The target is a site-specific integrase from Betaproteobacteria, possibly a single domain of it.

Target sequence: MTPLRQQMVDAMQVRGLAVRTQQTYVDALARMAKYYGRSPAQLDAAQIEAYMLHLSKDLRRSFSTINQVSSASRFLFRHVLD

Starting antibody Fv, numbered sequentially along each chain: VH: EVKLEESGGGLVQPGGSMKLSCAASGFNLSLVSIDWVRQSPEKGLEWVAEIKGKEQNNAIHYAESVKGRFTVSRDDSKSSVYLQMNSLRAEDTGIYYCSGPHGYYWGQGTLVTVSA VL: QVVLTQSPGIMSASPGEKVTITCSASSSVDDMYWFQQKPGTSPKLWIYSTSNLVSGVPARFRGSGSGTSYSLTISRMEAEDAATYYCQQESSGPYTFGGGTKLEIK

Predicted starting complex, target first:
């Protein structure tokens, strides 16, 4: 798909993440990207925090859903972009 | 980057009207809540109004002090939020900010002076 | 509506001193937000949900409290920390701010 999405998928596969986890991370990042109208690679830590706070306070999403964003973002910046 | 920019402030007489604009970029504005907050030496920071994103049914709320006189609206195609202020009073004088969700983002503010 | 009373209204601190600013709510709230504002600039969110530092805020800042009693603490004052600090609640509409605490460097 996009080069970033492919890099993310490749990195997850090499590390043995379950297929369901891979889908969850990709979907979480895609929804965050839609909220900002830009690639997750262009977001900083404050923007990711703001989005997670929005999920918690405005949309009343579960702790599991918010953790998916946190986990996916951490994986992206730790293993794909750095 | 996220940017918010207010405009439309100025001098107005009591009883007059004024419309403020908040231009937003770096968001998909249809999904985002925007607040209007004002600041004066006498009252400090005061929340004025909010307009929620579409996942919260575009709900609108006002502070009691402005209810019935102020109207907030959004035009997502122009990436903008508006504050229509009618029947202005001296106590409405202040710097008006638009602010993103939970105060993460603020514009520079626009000064509204209500004076005879 | 919930009234937030900040104390003190103004204070001075020398570099390296511990600073504590308090925010008292007229009725119980779920959490507290803190903003920093310097002259001629807009407020900045500094602490969210009582105790979480916004990314980029120095680790010397701490938020704490519950119910009607909340505080912002700076473990060791730095010159750059001189600003006005506001607390805010969004637990009960209308959302309200405290009156501010002006923190000056000696």
């Amino acid at each position: 798909m996009t080069p970033l999405r492919q890099q993310m998928v490749d990195a997850m596969q090499v590390r043995g993440l379950a297929v369901r986890t891979q889908q969850t991370y990709v979907d979480a990042l895609a929804r965050m990207a839609k909220y900002y109208g830009r690639s997750p690679a262009q977001l900083d830590a404050a923007q990711i925090e703001a989005y997670m706070l929005h999920l918690s306070k405005d949309l009343r999403r579960s702790f599991s859903t918010i953790n998916q964003v946190s986990s996916a973002s951490r994986f992206l910046f730790r293993h794909v972009l750095d | 980057e996220v940017k918010l920019e207010e405009s439309g402030g100025g001098l107005v007489q009591p009883g007059g009207s004024m419309k403020l604009s908040c231009a937003a970029s770096g968001f998909n504005l249809s999904l985002v809540s925007i607040d209007w907050v004002r600041q004066s030496p006498e009252k400090g920071l005061e929340w004025v109004a909010e307009i929620k994103g579409k996942e919260q049914n575009n709900a609108i709320h006002y502070a009691e002090s402005v209810k019935g006189r102020f109207t907030v609206s959004r035009d997502d195609s122009k990436s903008s939020v508006y504050l229509q202020m009618n029947s202005l009073r001296a106590e409405d004088t202040g710097i008006y900010y638009c602010s993103g969700p939970h105060g993460y983002y603020w514009g520079q503010g626009t000064l509204v002076t209500v004076s005879a | 509506q919930v009234v937030l009373t900040q104390s003190p209204g103004i204070m001075s601190a020398s570099p390296g001193e511990k600073v504590t600013i308090t925010c008292s709510a007229s009725s119980s709230v779920d959490d507290m937000y803190w903003f920093q504002q310097k002259p001629g600039t807009s407020p900045k969110l500094w602490i969210y949900s009582t105790s979480n530092l916004v990314s980029g805020v120095p680790a010397r800042f701490r938020g704490s409290g519950s119910g009607t009693s909340y505080s912002l603490t700076i473990s060791r004052m730095e010159a750059e920390d001189a600003a006005t600090y506001y607390c805010q609640q969004e637990s009960s509409g209308p959302y309200t701010f405290g009156g501010g605490t002006k923190l000056e460097i000696k």

All structures and binding outcomes described here come from computation rather than measurement.

## Round 1: VH 32 and 102

Replacing VH valine 32 with threonine and VH histidine 102 with alanine is expected to enhance affinity. Threonine is about the size of valine, but its hydroxyl turns a nonpolar contact with target Tyr35 into a hydrogen bond. Alanine still touches target Leu53 and Lys57 while giving up histidine's hydrogen bond to Asp58, which now accepts one from the VH Ser33 backbone. VH Glu55 also gains a salt bridge to target Arg61. Either replacement could be responsible, and both go into the current lead.

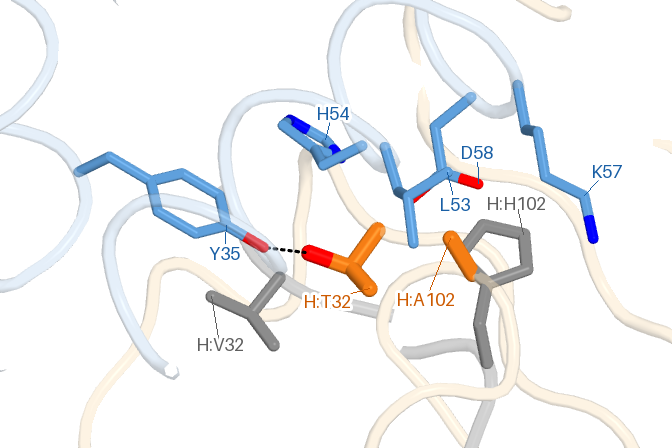
VH valine 32 to threonine and histidine 102 to alanine near target Tyr35, Leu53, Lys57 and Asp58, with old side chains gray, new ones orange and target residues blue. Throughout, dashed lines are the polar contacts of just the one model drawn; the text counts only contacts that most of the models share.

## Round 2: VH 104 and VL 55

With VH tyrosine 104 to isoleucine and VL serine 55 to proline, predicted affinity falls. Isoleucine keeps tyrosine's contacts with target Glu49, Ala50 and Leu53, but misses Ala46 and cannot hydrogen bond to Glu49. Proline, lacking an amide hydrogen, loses serine's backbone bond to the same glutamate. Stripping partners from that carboxylate is the likely cost.

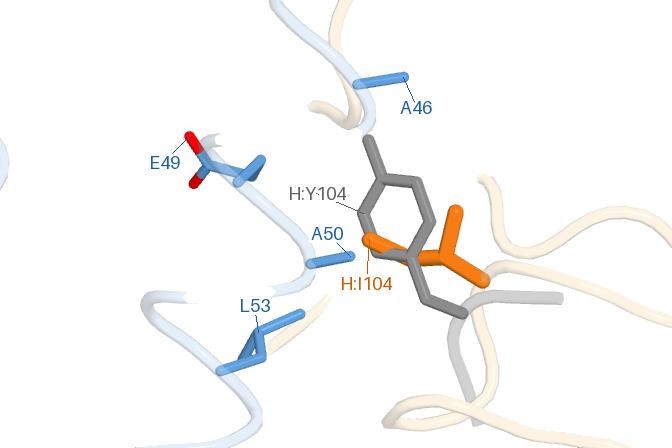
VH tyrosine 104 to isoleucine beside target Ala46, Glu49, Ala50 and Leu53.

## Round 3: VH 33 and 101

The pairing of VH serine 33 to alanine and VH proline 101 to asparagine is computed to be unfavorable. Alanine touches target Asp58 without either of serine's hydrogen bonds. Asparagine trades proline's contact with target His54 for hydrogen bonds to Tyr35 and the Ala50 backbone, while VH Thr32 loses its own bond to Tyr35. The new polar contacts apparently do not repay the old.

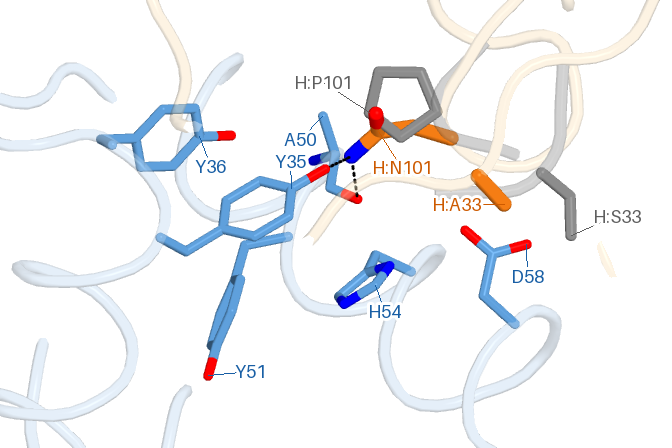
VH proline 101 to asparagine and serine 33 to alanine, with target Tyr35, Ala50, His54 and Asp58.

## Round 4: VH 56 and 101

Computed binding goes up with VH glutamine 56 to aspartate and VH proline 101 to leucine. Aspartate exchanges a hydrogen bond to the target Asp58 backbone for a salt bridge with Arg60, in a loop that also carries Arg61. Leucine, in CDR-H3, keeps the contact with target His54 and reaches Tyr35 and Ala50 too. Charge pairing and a fuller hydrophobic fit may both help, and both replacements are carried forward.

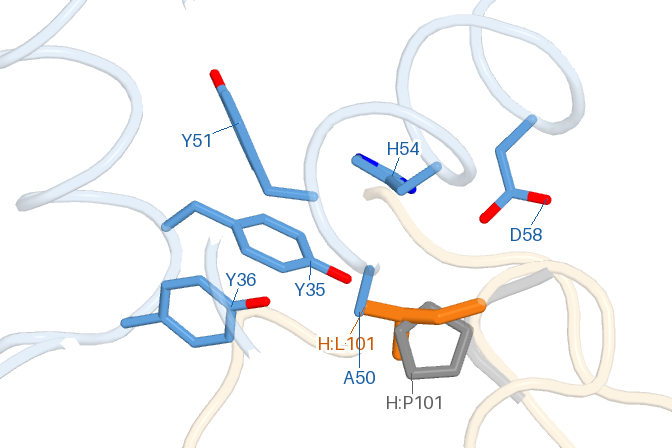
VH proline 101 to leucine among target Tyr35, Tyr36, Ala50, Tyr51 and His54.

## Round 5: VH 26 and 31

VH glycine 26 to phenylalanine with VH leucine 31 to asparagine is predicted to be severely damaging. The variant cannot be placed reliably on the target, so its contacts are unknown. In the current lead, these CDR-H1 residues respectively graze target Tyr36 and rest against Tyr35. Added bulk at the first or lost hydrophobicity at the second could be to blame.

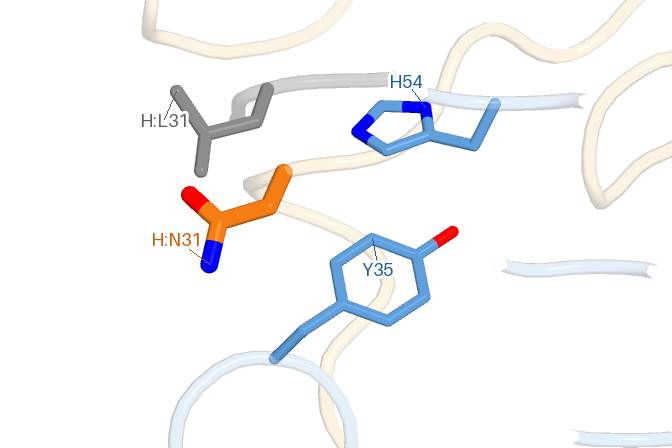
VH leucine 31 to asparagine near target Tyr35 and His54.

## Round 6: VH 26 and 33

Changing VH glycine 26 to leucine and VH serine 33 to asparagine is expected to reduce affinity. Leucine only skims target Tyr36, as glycine did, and asparagine preserves serine's hydrogen bonds to target Asp58 while lying more closely against it. The contacts do not explain the decline.

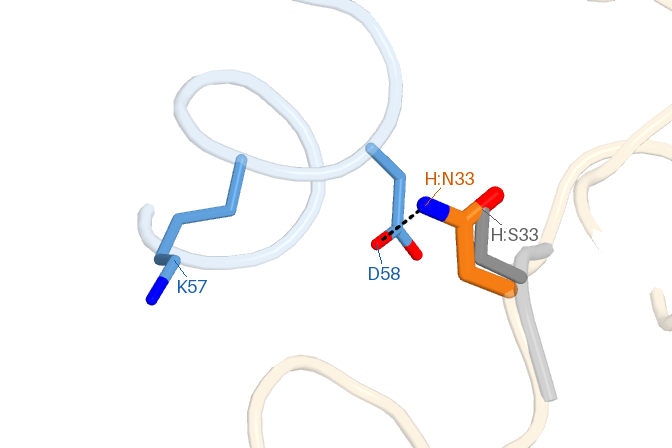
VH serine 33 to asparagine beside target Lys57 and Asp58.

## Round 7: VH 27 and 31

Predicted affinity falls sharply for VH phenylalanine 27 to isoleucine with VH leucine 31 to phenylalanine. No trustworthy binding mode emerges. In the current lead, the phenylalanine lies against target Tyr35 and Tyr36, and the leucine against Tyr35. Both new residues are still hydrophobic, which suggests that shape matters on this aromatic patch.

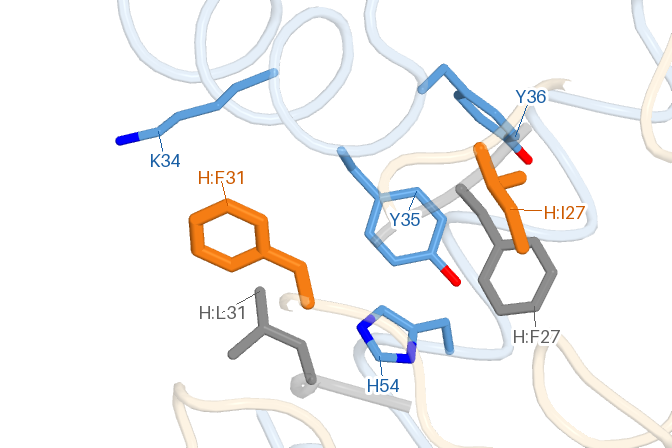
VH phenylalanine 27 to isoleucine and leucine 31 to phenylalanine near target Tyr35 and Tyr36.

## Round 8: VH 26 and 102

Together, VH glycine 26 to valine and VH alanine 102 to isoleucine are computed to be highly unfavorable. Isoleucine touches target Lys57 as alanine did, and VH Asp35 and Glu50 gain salt bridges to that lysine. However, valine has no lasting target contact, VH Val2 leaves target Tyr36, and VH Asn28 loses its hold on target Tyr35, including a backbone hydrogen bond. The extra bulk may shift the antibody off the tyrosines.

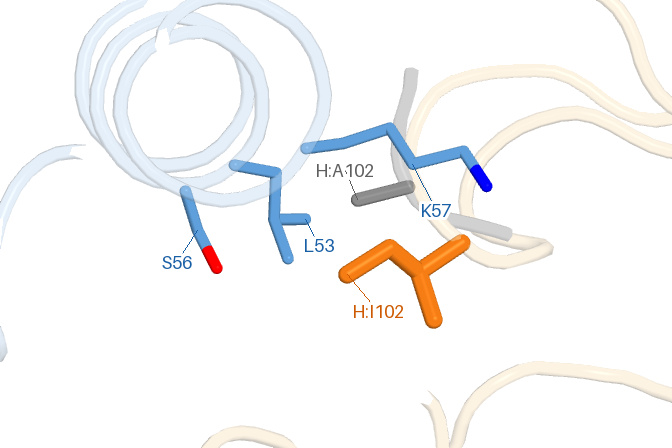
VH alanine 102 to isoleucine near target Leu53, Ser56 and Lys57, with the old binder laid onto the new pose.

## Round 9: VH 105 and VL 33

When VH tyrosine 105 becomes glutamate and VL tyrosine 33 becomes arginine, computed binding goes down steeply. The variant's position on the target is uncertain. VH Tyr105 had covered target Ala50, which offers a carboxylate no partner, and VL Tyr33 had brushed target Leu53 and Lys57, where arginine could meet repulsion.

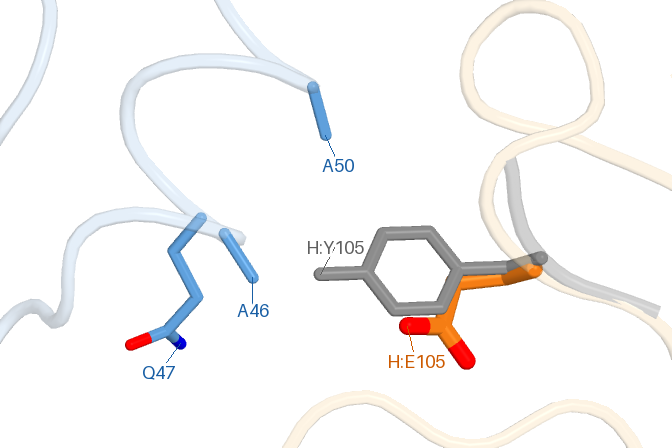
VH tyrosine 105 to glutamate near target Ala46, Gln47 and Ala50, with the variant laid onto the earlier design's pose.

## Round 10: VH 101 and VL 48

VH leucine 101 to valine plus VL tyrosine 48 to aspartate is expected to reduce affinity greatly. No dependable complex is obtained. Valine may be too short to span target Tyr35, Ala50 and His54. VL Tyr48, a framework residue, had contacted target Leu53 and hydrogen bonded to Glu49, so aspartate would remove a ring and bring like charges together.

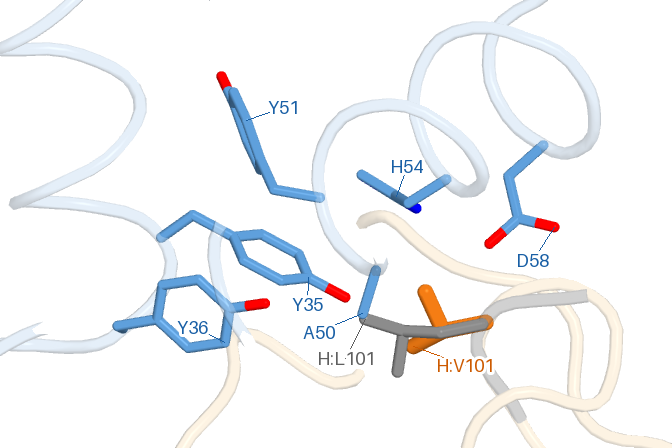
VH leucine 101 to valine among target Tyr35, Ala50 and His54, with the variant laid onto the earlier design's pose.

## Round 11: VH 101 and 105

The combination of VH leucine 101 to aspartate and VH tyrosine 105 to tryptophan is predicted to be very damaging. Its placement is too doubtful to read contacts from. Aspartate would put a charge where leucine nestles among target Tyr35, Ala50 and His54, probably at a high desolvation cost, and tryptophan may crowd Ala50.

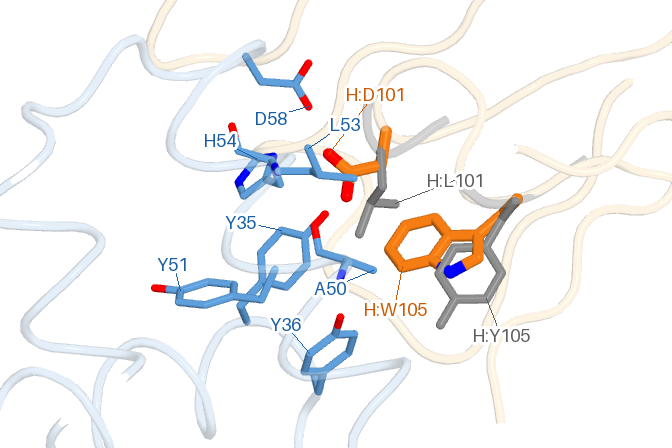
VH leucine 101 to aspartate and tyrosine 105 to tryptophan near target Tyr35, Ala50 and His54, with the variant laid onto the earlier design's pose.

## Round 12: VH 55 and VL 54

With VH glutamate 55 to tyrosine and VL valine 54 to histidine, predicted affinity falls a long way. Tyrosine retains the contact with target Leu59 but forfeits the salt bridge to Arg61. Histidine, like valine, stays at the fringe near target Glu49, yet VL Tyr48 loses its hydrogen bond to that residue. These losses seem to outweigh a new bond from VL Tyr33 to target Lys57.

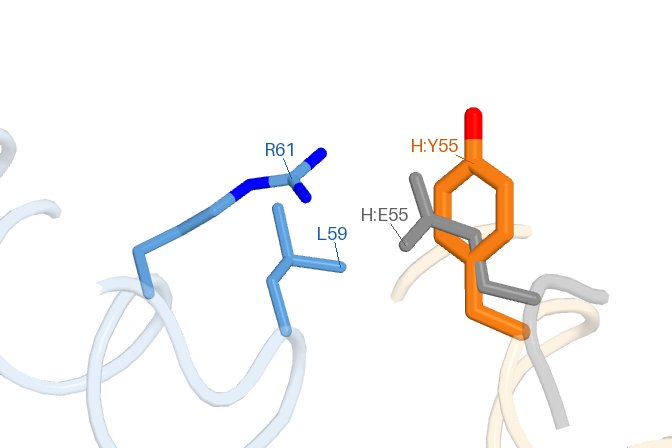
VH glutamate 55 to tyrosine beside target Leu59 and Arg61.

## Round 13: VH 102 and 104

Replacing VH alanine 102 with asparagine and VH tyrosine 104 with methionine is computed to be strongly unfavorable. Asparagine adds target Leu53 to alanine's contact with Lys57. Methionine still meets target Ala46, Ala50 and Leu53, but loses tyrosine's hydrogen bonds to Glu49 and the Ala46 backbone. VH Leu101 also slips off target His54, and VH Tyr105 off Ala50, suggesting that CDR-H3 as a whole sits less well.

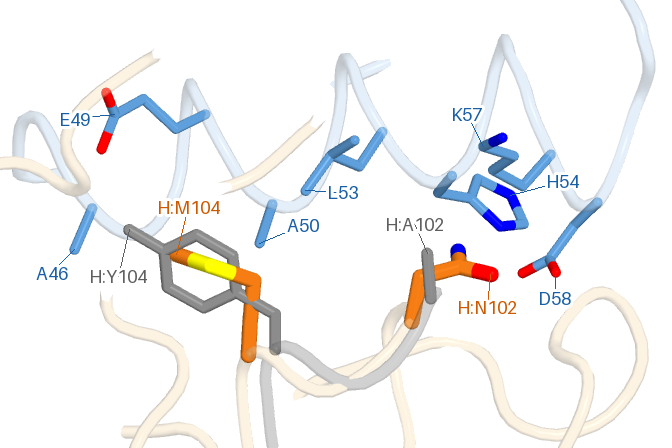
VH tyrosine 104 to methionine and alanine 102 to asparagine along target Ala46, Glu49, Ala50, Leu53 and Lys57.

## Round 14: VH 101 and VL 33

Computed binding goes down markedly for VH leucine 101 to glutamine with VL tyrosine 33 to aspartate. The modelled arrangement is unreliable. Glutamine has the length to reach target Tyr35, Ala50 and His54, but may be too polar there. Aspartate might pair with target Lys57, but any such benefit does not rescue the combination.

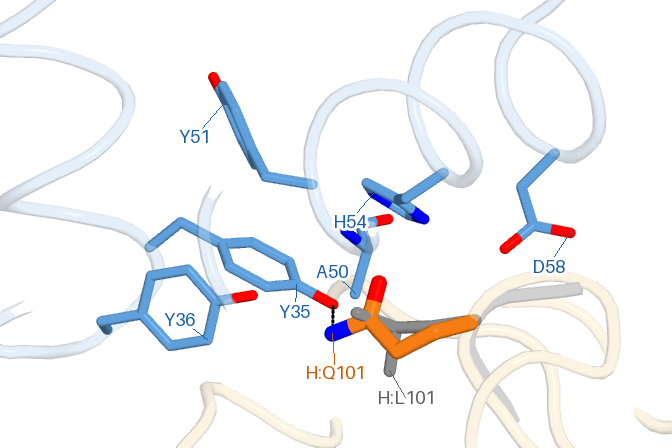
VH leucine 101 to glutamine among target Tyr35, Ala50, Tyr51 and His54.

## Round 15: VH 31 and 101

VH leucine 31 to proline alongside VH leucine 101 to glutamate is expected to reduce affinity drastically. No convincing docking results. Both leucines had leaned on target Tyr35, so that ring stands to lose hydrophobic cover from CDR-H1 and CDR-H3 at once. Proline may also distort its loop, and glutamate would bury a charge.

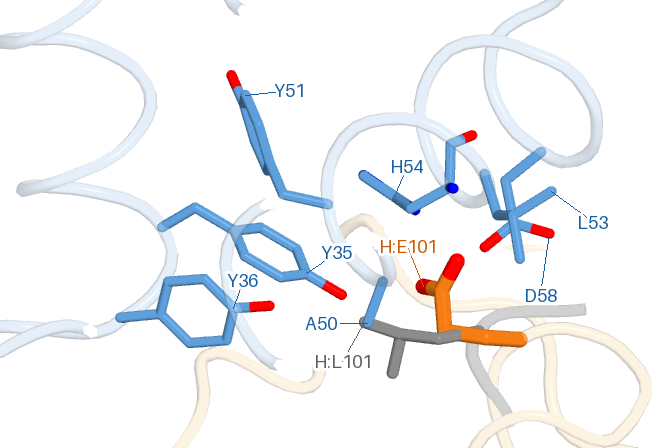
VH leucine 101 to glutamate near target Tyr35, Ala50 and His54, with the variant laid onto the earlier design's pose.

## Round 16: VH 27 and 31

For VH phenylalanine 27 to tyrosine with VH leucine 31 to glutamine, predicted affinity falls substantially. Tyrosine maintains the ring contacts with target Tyr35 and Tyr36. Glutamine only grazes Tyr35 and its surroundings, and VH Thr32 loses its hydrogen bond to that residue. This points toward the missing leucine, although the added hydroxyl at VH 27 is not tested alone.

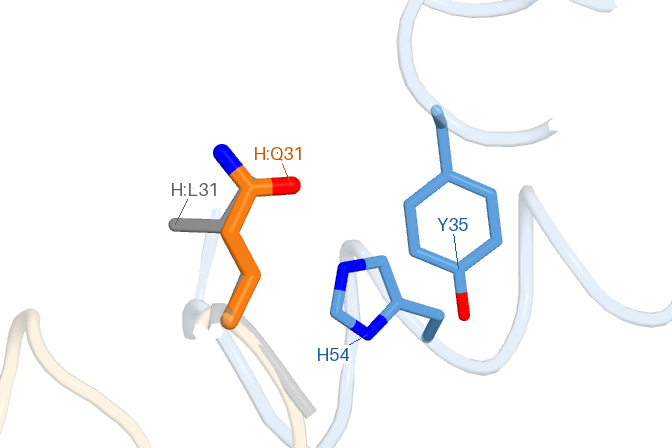
VH leucine 31 to glutamine near target Tyr35 and His54.

## Round 17: VH 52 and VL 93

Changing VH lysine 52 to arginine and VL glycine 93 to tyrosine is predicted to be advantageous. Arginine stays near the like charge of target Arg60, as lysine did, but adds hydrogen bonds to the backbone of Lys57 and Asp58. Its guanidinium suits the free carbonyls at the end of a helix. Neither residue at VL 93 makes sustained target contact, so arginine is the likelier contributor, though it is not isolated. Both replacements are kept.

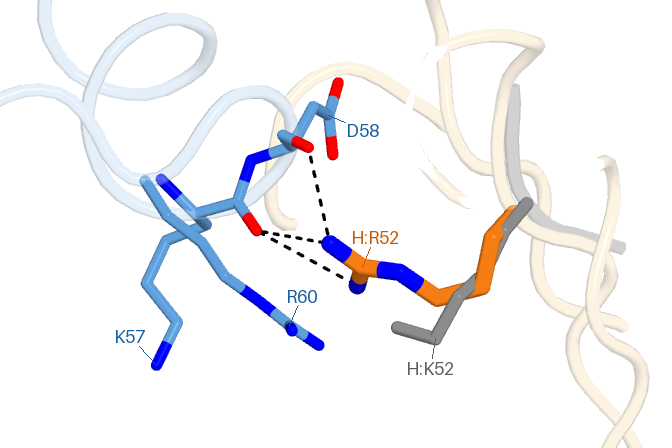
VH lysine 52 to arginine beside target Lys57, Asp58 and Arg60.

## What the target wants

The best design is that of round 17, combining VH Thr32, Arg52, Asp56, Leu101 and Ala102 with VL Tyr93. Its modelled interface is confident, and its predicted binding is far better than that of the starting antibody.

Final sequence: VH: EVKLEESGGGLVQPGGSMKLSCAASGFNLSLTSIDWVRQSPEKGLEWVAEIRGKEDNNAIHYAESVKGRFTVSRDDSKSSVYLQMNSLRAEDTGIYYCSGLAGYYWGQGTLVTVSA VL: QVVLTQSPGIMSASPGEKVTITCSASSSVDDMYWFQQKPGTSPKLWIYSTSNLVSGVPARFRGSGSGTSYSLTISRMEAEDAATYYCQQESSYPYTFGGGTKLEIK

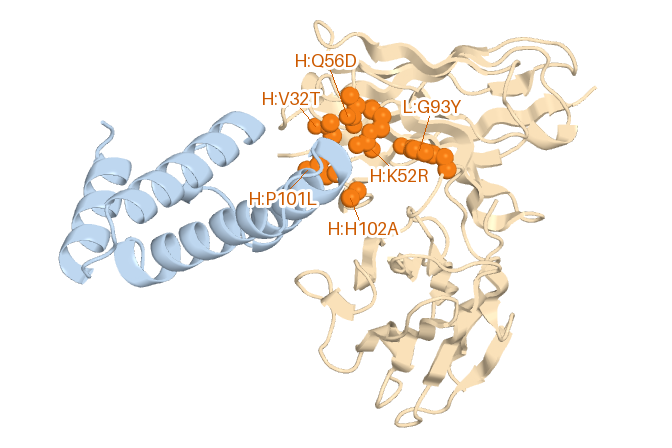
The whole final complex, with the target pale blue, the binder pale orange and side chains that differ from the start as orange spheres.

Because replacements came in pairs, preferences at single positions are inferences. Around target Tyr35 and Tyr36, the predictions favor well-fitted hydrophobic side chains: VH Phe27, Leu31 and Leu101, the last also reaching target Ala50 and His54. VH Thr32 and the VH Asn28 backbone add hydrogen bonds to Tyr35.

Along the target helix bearing Glu49, Ala50 and Leu53, they favor tyrosines at VH 104, VH 105 and VL 48. VH Tyr104, VL Tyr48 and the VL Ser55 backbone hydrogen bond to Glu49, while a small residue suits VH 102, beside target Lys57. At the helix end, the favored donors are VH Ser33 for target Asp58 and VH Arg52 for the nearby backbone. Just beyond, acidic residues at VH 55 and 56 pair with target Arg61 and Arg60.

The predictions argue against adding bulk at VH 26 or 102, replacing VH Leu31, putting a shorter, polar or charged side chain in place of VH Leu101, and removing the partners of target Glu49, Asp58 or Arg61.